# Fitting a nanobody to an acylphosphatase

A surface built from helix and strand poses a mixed chemical problem: a binder has to cover greasy side chains without leaving nearby charges and backbone groups short of partners. Here that surface belonged to an acylphosphatase from Hyphomicrobiales, and the binder was a 125-residue nanobody. All structures and binding effects were computed, and experiments might show something different.

Target sequence: MSVDLFAFHVRITGKVQGVSYRAWTRDEAVQLGLTGWVRNEGDGSVSALIVGTSKSTSAMLERLWDGPSGSKVRAVDPQAIILDRALDGFVIADTV

Starting nanobody: EVQLVESGGGLVQPGGSLRLSCAASGVTFSYYAMGWFRQAPGKGREFVATHSNVDGIVRTNYADSVKGRFTISRDNAGNSVYLQMNSLRAEDTAVYYCLFIPTYRIPSGGDGLYWGQGTQVTVSS

Modelled complex:
Amino acid sequence: MSVDLFAFHVRITGKVQGVSYRAWTRDEAVQLGLTGWVRNEGDGSVSALIVGTSKSTSAMLERLWDGPSGSKVRAVDPQAIILDRALDGFVIADTV
Amino acid sequence: EVQLVESGGGLVQPGGSLRLSCAASGVTFSYYAMGWFRQAPGKGREFVATHSNVDGIVRTNYADSVKGRFTISRDNAGNSVYLQMNSLRAEDTAVYYCLFIPTYRIPSGGDGLYWGQGTQVTVSS
Repeated sequence: MSVDLFAFHVRITGKVQGVSYRAWTRDEAVQLGLTGWVRNEGDGSVSALIVGTSKSTSAMLERLWDGPSGSKVRAVDPQAIILDRALDGFVIADTV
Repeated sequence: EVQLVESGGGLVQPGGSLRLSCAASGVTFSYYAMGWFRQAPGKGREFVATHSNVDGIVRTNYADSVKGRFTISRDNAGNSVYLQMNSLRAEDTAVYYCLFIPTYRIPSGGDGLYWGQGTQVTVSS
């Protein structure tokens, strides 16, 4: 079966650090069957890589606006990318 | 209801140029990132280019196969995106689909990705 996979690097801004946003994001991504990662950035934003079907990536892009209690998302900025290696699972990565 | 209308496709010789346009209706300026994918016969949809502008930060990305030849741009006032395609090659032959990615929550049951009907680009001598 040929399944089209999409990969998006997503920049999320707002009150999104120190509010369990990364853990929430990982849990939502796992529910949708996505692979990738999420991390805090030094500028206060959160970045994520999400990889999956059109439907699952679409759903995740919608969910990223919600966040856990205590968060306040100001913007979600997706960029489609070419993934050049396989990813296992969905992980929280260290702040860079 | 979000609707996307592509235009600008056609038949062109290798080395030629085309400019694709995609107009989105049923949306506001603040709701989107937009881009282009393409599908050659018998293949899956392939990423071509994306454009977003969030808080004044403009980001673009291109597939390696089109870098330096294709340029994506967006109408500042409107809900339109353009793909300038230069130095066209036979392998660029495909149906080109506009993609709209809303930056707002979509009611349950919908896709968060909206696709146009496609416009055919054929590069043939």

Residues are numbered sequentially along each chain, not by an antibody scheme. Each round made replacements in the best design so far, called the baseline, and was judged against it.

## Round 1: I106->P

The first replacement was I106->P in CDR3. The starting design had no reliable placement on the target, so the isoleucine's contacts were unknown. Computed binding went up sharply, and this became the baseline. The proline lay against target helix residues E62 and W65, and its ring may have restrained the loop in a shape suited to docking.

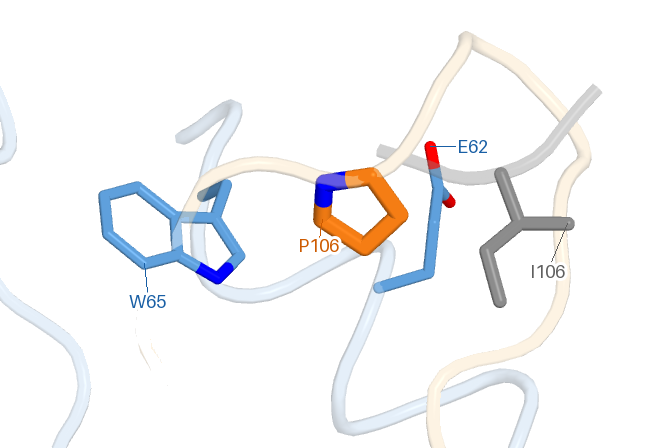
I106->P beside target E62 and W65, with the old side chain gray, the new one orange and target residues blue. Throughout, dashed lines are the polar contacts of just the one model drawn; the discussion ignores those that don't recur across predictions.

## Round 2: S52->N and Y104->H

S52->N changed a CDR2 serine that grazed target D77 and P78, and Y104->H a CDR3 tyrosine that grazed target W65. Predicted binding was much weaker, and both were dropped. N52 hydrogen-bonded to target D77 and the P78 backbone, but binder P106 lost its helix contacts and binder L99 left target F8. The lost packing may have outweighed the new bonds.

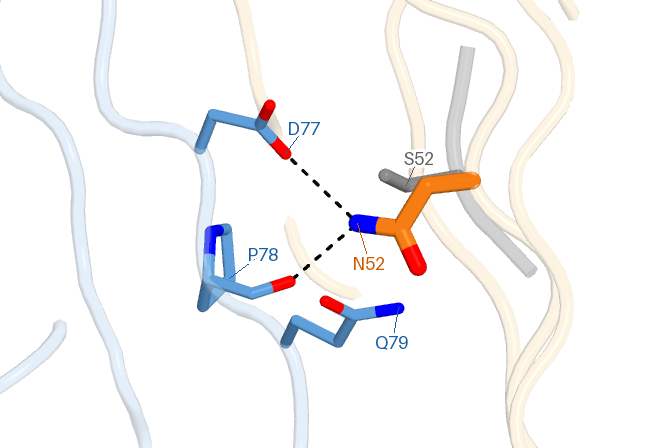
S52->N with target D77, P78 and Q79.

## Round 3: V54->I and R105->K

V54->I in CDR2 came with R105->K in CDR3. The valine rested on target D77, while the arginine lay against target W65, bonded to its backbone and formed a salt bridge with target D66. Computed binding went down, so the baseline stood. I54 and K105 still touched D77 and W65 respectively, but lysine made neither of arginine's polar links, a plausible cause that this pair did not isolate.

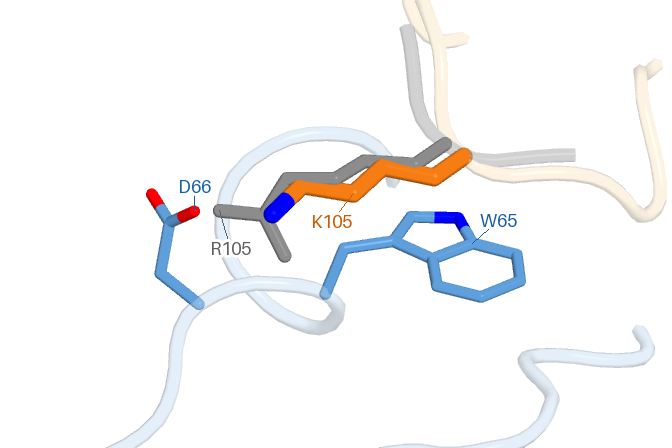
R105->K with target W65 and D66.

## Round 4: R59->G

R59->G removed a CDR2 side chain that paired with the charge of target D77, bonded to its backbone and leaned on target Q79. The result was weaker predicted binding, and the arginine stayed. Glycine only brushed Q79, so losing the hold on this strand probably explained the drop.

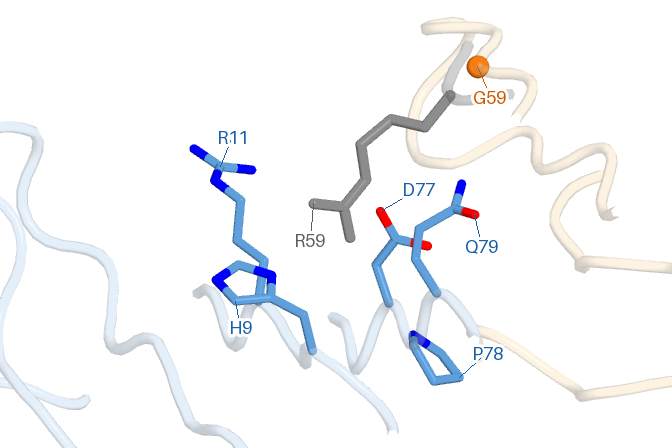
R59->G near target D77, P78 and Q79.

## Round 5: R59->N and D111->F

R59->N replaced the same arginine at target D77 and Q79, while D111->F changed a CDR3 aspartate that scarcely reached target S58. Predicted binding was far stronger, and both entered the baseline.

N59 hydrogen-bonded to D77 and still met Q79, and F111 settled against target W65. Binder A33, F37 and F47 gained packing with target P78, F8 and I81 respectively, although some contacts went, including binder R105's salt bridge. Broader nonpolar burial was a likely reason, but this round alone could not divide the credit.

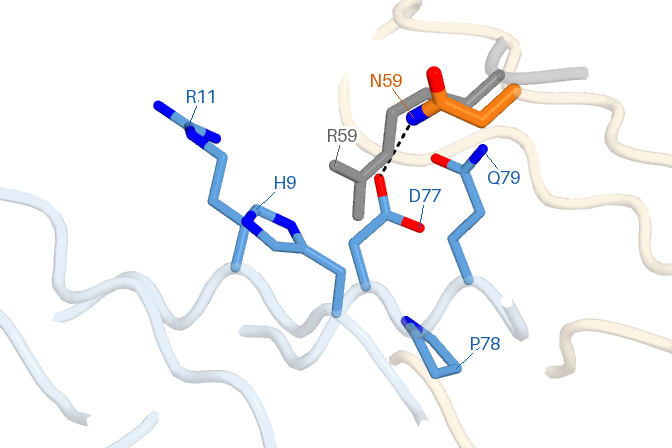
R59->N near target D77, P78 and Q79.

## Round 6: T103->I

T103->I altered a CDR3 residue that touched target V76 and shared a backbone-to-backbone hydrogen bond with it. Computed binding was essentially unchanged, and threonine was kept. Isoleucine preserved both interactions, as might be expected where the main chain does the bonding. Binder T50 lost its hydrogen bond to target A80 without evident net cost.

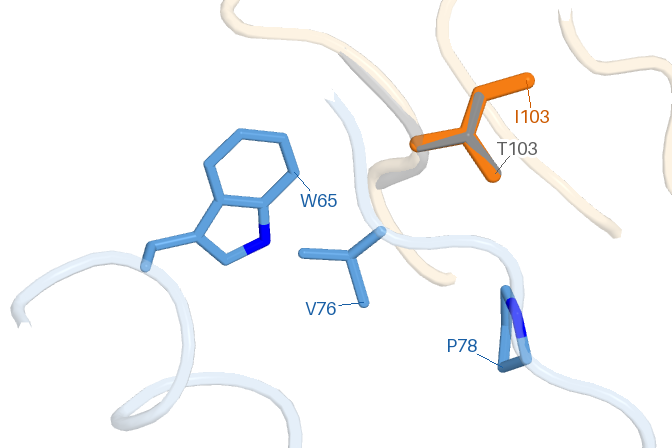
T103->I with target W65, V76 and P78.

## Round 7: I101->L and F111->T

I101->L and F111->T both fell in CDR3, where the isoleucine nestled among target F8, L61 and P78 and the phenylalanine covered target W65. Predicted binding weakened, and neither was retained. L101 no longer reached L61, T111 still touched W65, and binder L113 lost its hold on target E62. Either the altered branching or the smaller cover over tryptophan could have loosened the fit.

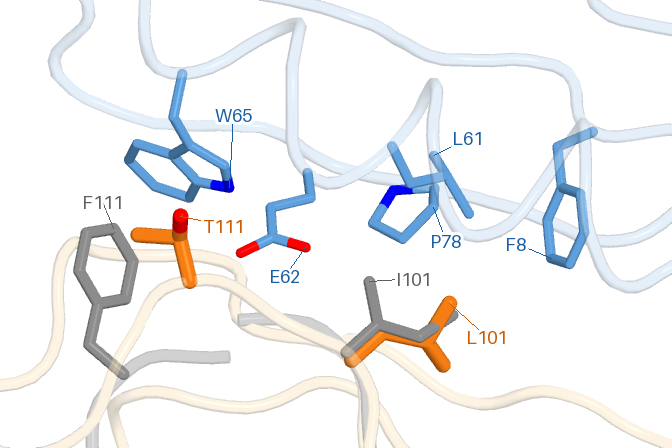
I101->L and F111->T with target F8, L61, E62, W65 and P78.

## Round 8: F111->D

F111->D put the original aspartate in place of the ring on target W65, leaving binder N59 as it was. Computed binding fell steeply, so phenylalanine remained. D111 merely skimmed target S58, and binder A33 and F37 lost their packing with target P78 and F8. The return of binder R105's salt bridge did not compensate. This isolated F111 as a major contributor, probably through covering W65 and seating the wider interface.

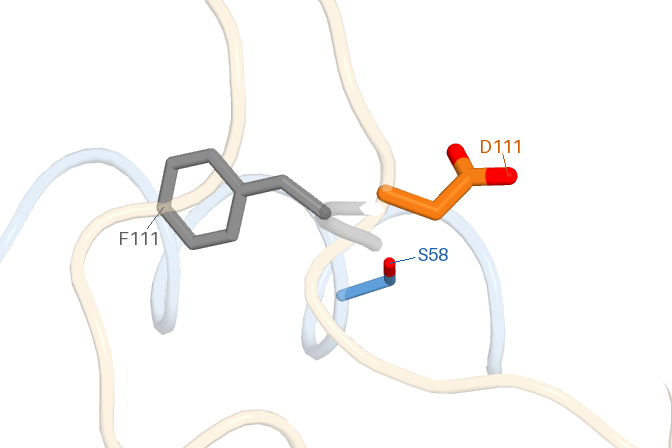
F111->D near target S58, with the old binder laid onto the new pose.

## Round 9: I57->P

I57->P changed a CDR2 residue with no persistent target contact. Predicted binding was far weaker, and the baseline held. Proline made no lasting contact either, but binder T50 and N59 lost their hydrogen bonds to target A80 and D77. Its constrained backbone may have distorted the segment that presented them.

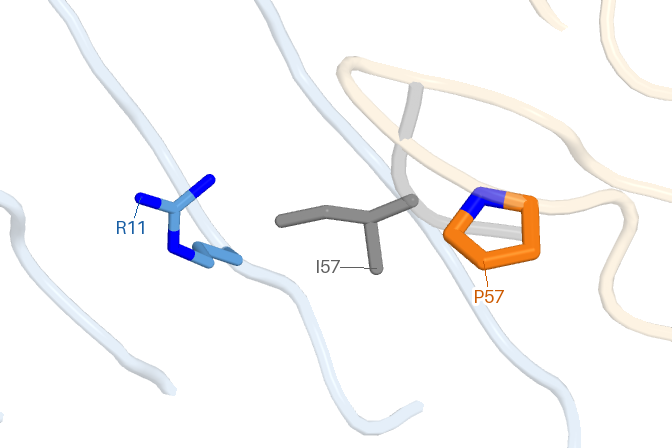
I57->P with target R11.

## Round 10: P102->S

P102->S replaced a CDR3 proline in only light contact with target W65 and V76. A large fall in computed binding followed, and proline was kept. The variant could not be placed reliably, leaving no contacts to explain the result. One possibility was that the ring had organized the loop.

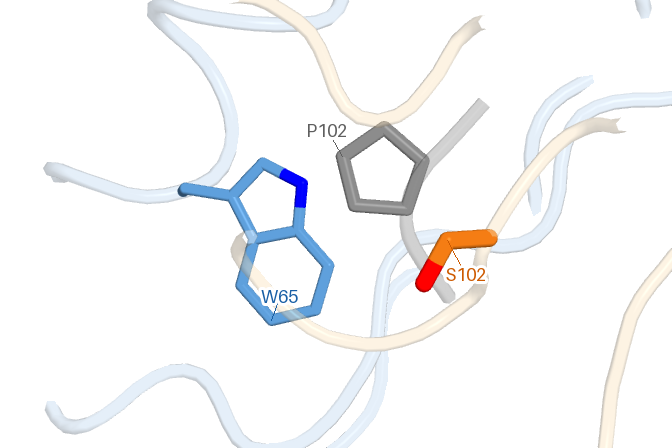
P102->S with target W65.

## Round 11: T50->V and R105->K

T50->V changed a CDR2 threonine that sat against target A80 and bonded to its backbone. R105->K changed the arginine lying on target W65, now bonded to the backbones of target W65 and V73. Predicted binding became much weaker, and the pair was discarded. V50 touched target Q79 instead, while K105 retained only its W65 packing. Lost backbone recognition at either position could have contributed.

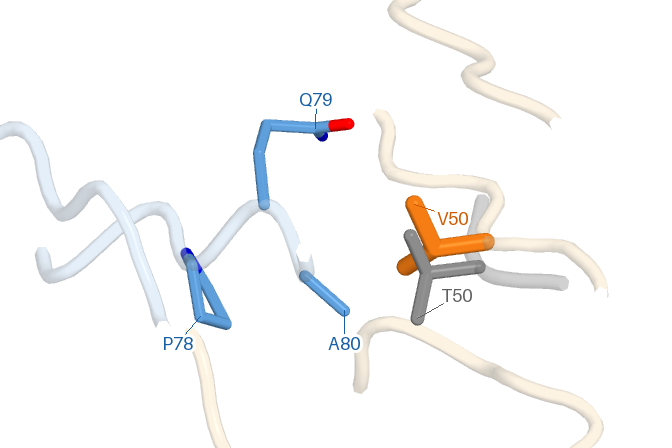
T50->V with target P78, Q79 and A80.

## Round 12: L113->A

L113->A shortened a CDR3 leucine that spanned target S58, L61 and E62 and bonded to E62 through its own backbone. Computed binding dropped a long way, so leucine stayed. Alanine reached only S58, and the hydrogen bond vanished. The longer side chain apparently both covered the helix and positioned the binder's main chain.

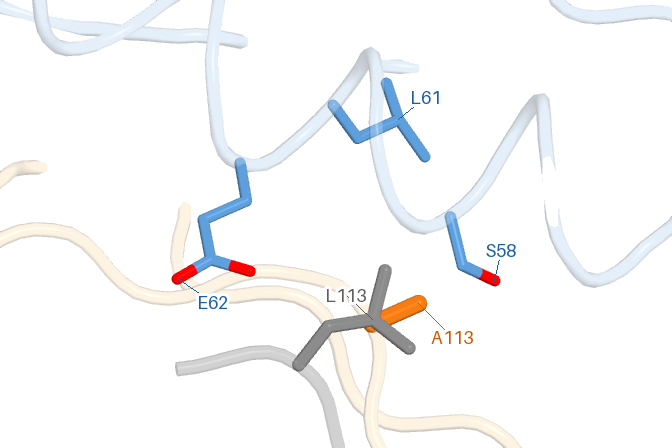
L113->A with target S58, L61 and E62.

## Round 13: I57->T and R105->N

I57->T, at a CDR2 position without a lasting target partner, accompanied R105->N, at the arginine engaging target W65 and V73. Predicted binding was far weaker, and neither went forward. No dependable binding arrangement emerged, so contacts could not identify the cause. Asparagine lacks arginine's reach, but threonine might also have unsettled CDR2.

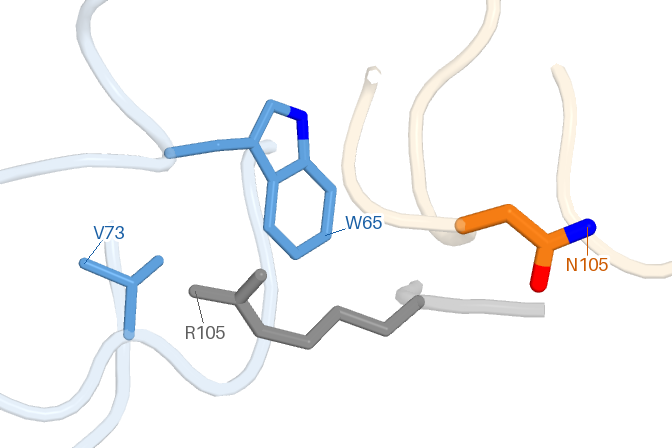
R105->N with target W65 and V73.

## Round 14: I101->T

I101->T put a smaller, polar residue where CDR3 met target F8, L61 and P78. Computed binding went down, and isoleucine was retained. Threonine kept only the P78 contact. Like leucine in round 7, it failed to reach L61, suggesting that isoleucine's shape mattered along with its nonpolar character.

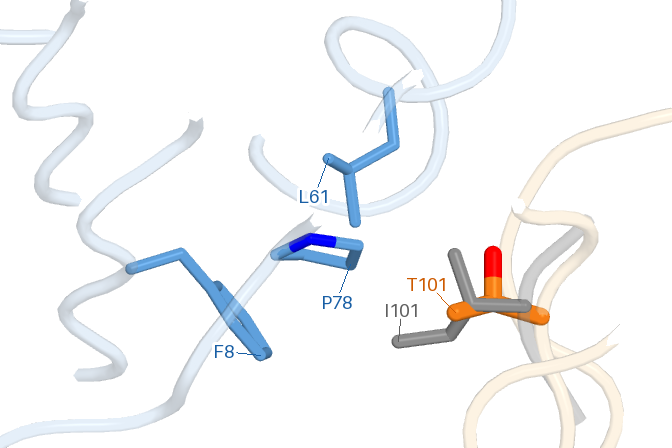
I101->T with target F8, L61 and P78.

## Round 15: T50->R and L113->F

T50->R enlarged the residue at target A80, and L113->F the one across target S58, L61 and E62. Much weaker predicted binding left the baseline in place. The nanobody shifted, with R50 forming a salt bridge to target D77 and F113 contacting target F8, T57, S58 and L61. Binder F37 came away from target F6 and F8, so the added bulk may have made local contacts at the expense of the overall fit.

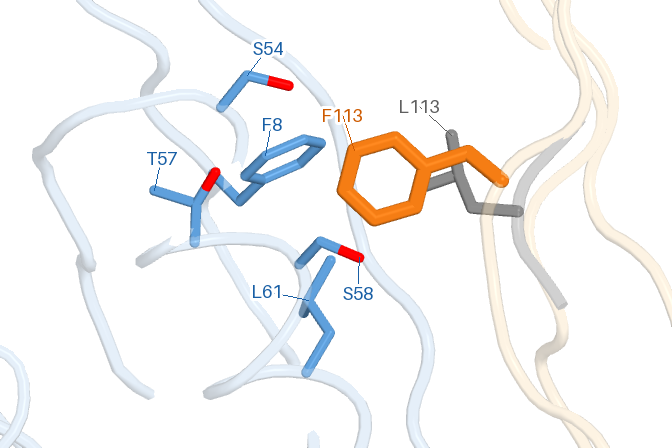
L113->F with target F8, T57, S58 and L61, the old binder laid onto the new pose.

## Round 16: S52->Y and V54->R

S52->Y and V54->R changed CDR2 residues at target D77, where serine supplied a hydrogen bond and valine a packing contact. Computed binding went down heavily, and both were set aside. The variant had no trustworthy docking from which to read contacts. Crowding by the larger side chains was conceivable, despite arginine's complementary charge.

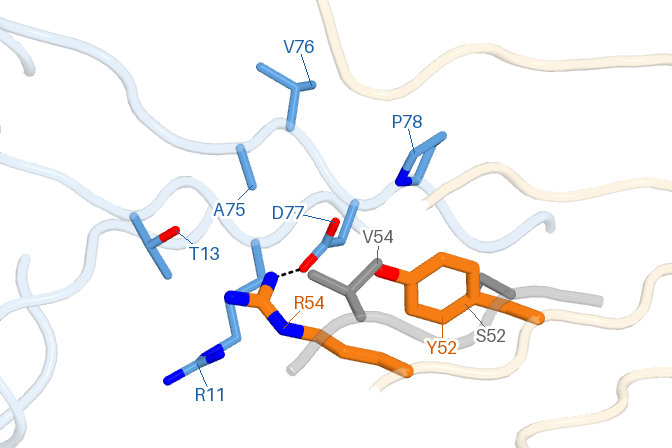
S52->Y and V54->R near target A75, V76, D77 and P78.

## Round 17: T50->I and Y104->E

T50->I replaced the threonine bonded to target A80, and Y104->E the tyrosine now resting on target A75. Predicted binding was far weaker, so the baseline was unchanged. The nanobody moved, leaving I50 in faint contact with target P78 and A80, and E104 with target W65. Framework contacts to target D4 and F8 were also lost. Removing the threonine hydroxyl, exchanging a ring for a charge, or both may have displaced it.

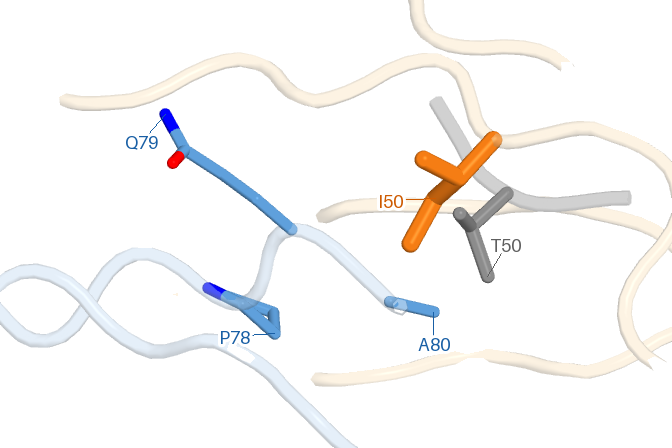
T50->I with target P78, Q79 and A80.

## Round 18: T50->G

T50->G removed the side chain that touched and hydrogen-bonded to target A80. Computed binding declined, and threonine stayed. Glycine had no stable target contact, and binder F37 and F47 lost packing with target F8 and I81. Since the hydrogen bond had disappeared harmlessly in round 6, threonine's value probably lay partly in its size and fit.

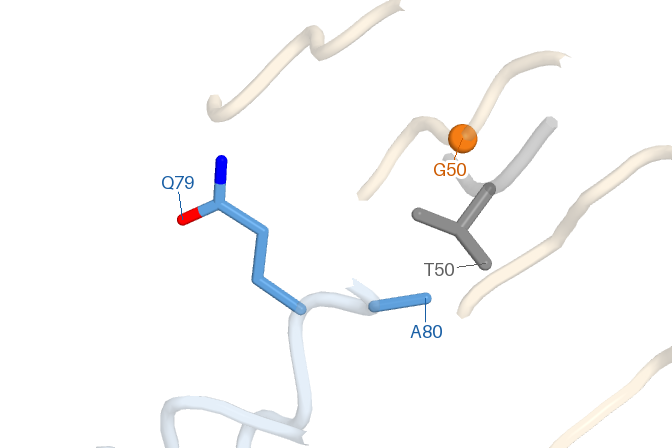
T50->G with target Q79 and A80.

## The resulting design

The best design was that of round 5, carrying I106->P, R59->N and D111->F. Its predicted binding was far stronger than the start's, and its interface was modelled with confidence.

Final sequence: EVQLVESGGGLVQPGGSLRLSCAASGVTFSYYAMGWFRQAPGKGREFVATHSNVDGIVNTNYADSVKGRFTISRDNAGNSVYLQMNSLRAEDTAVYYCLFIPTYRPPSGGFGLYWGQGTQVTVSS

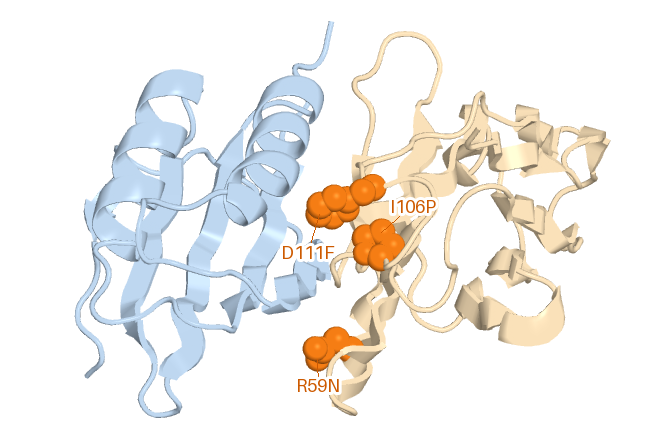
The whole final complex, with the target pale blue, the binder pale orange and side chains that differ from the start as orange spheres.

## What this target wants from a binder

The predictions favored well-fitted nonpolar side chains in CDR3: an aromatic F111 against target W65, a branched I101 among target F8, L61 and P78, and L113 along target S58, L61 and E62. Binder framework residues F37, F47 and W115 extended this cover to target F6, F8 and A80 through I82, though they were never varied.

Along the target strand, the favored design used compact polar residues, with binder T50 at target A80 and binder S52 and N59 at target D77. Binder position 103 bonded through its backbone and accepted either threonine or isoleucine. Binder R105 reached target backbone groups that lysine did not, although it was only ever replaced alongside another residue.

The predictions also favored keeping binder P102, P106 and I57, which had little direct contact in the final complex and may have set loop shape. They disfavored smaller or more polar residues at binder positions 101, 111 and 113, proline at 57, glycine at 50 or 59, and the paired replacements that brought bulky side chains into CDR2. An added salt bridge did not rescue predicted binding when nonpolar packing was lost.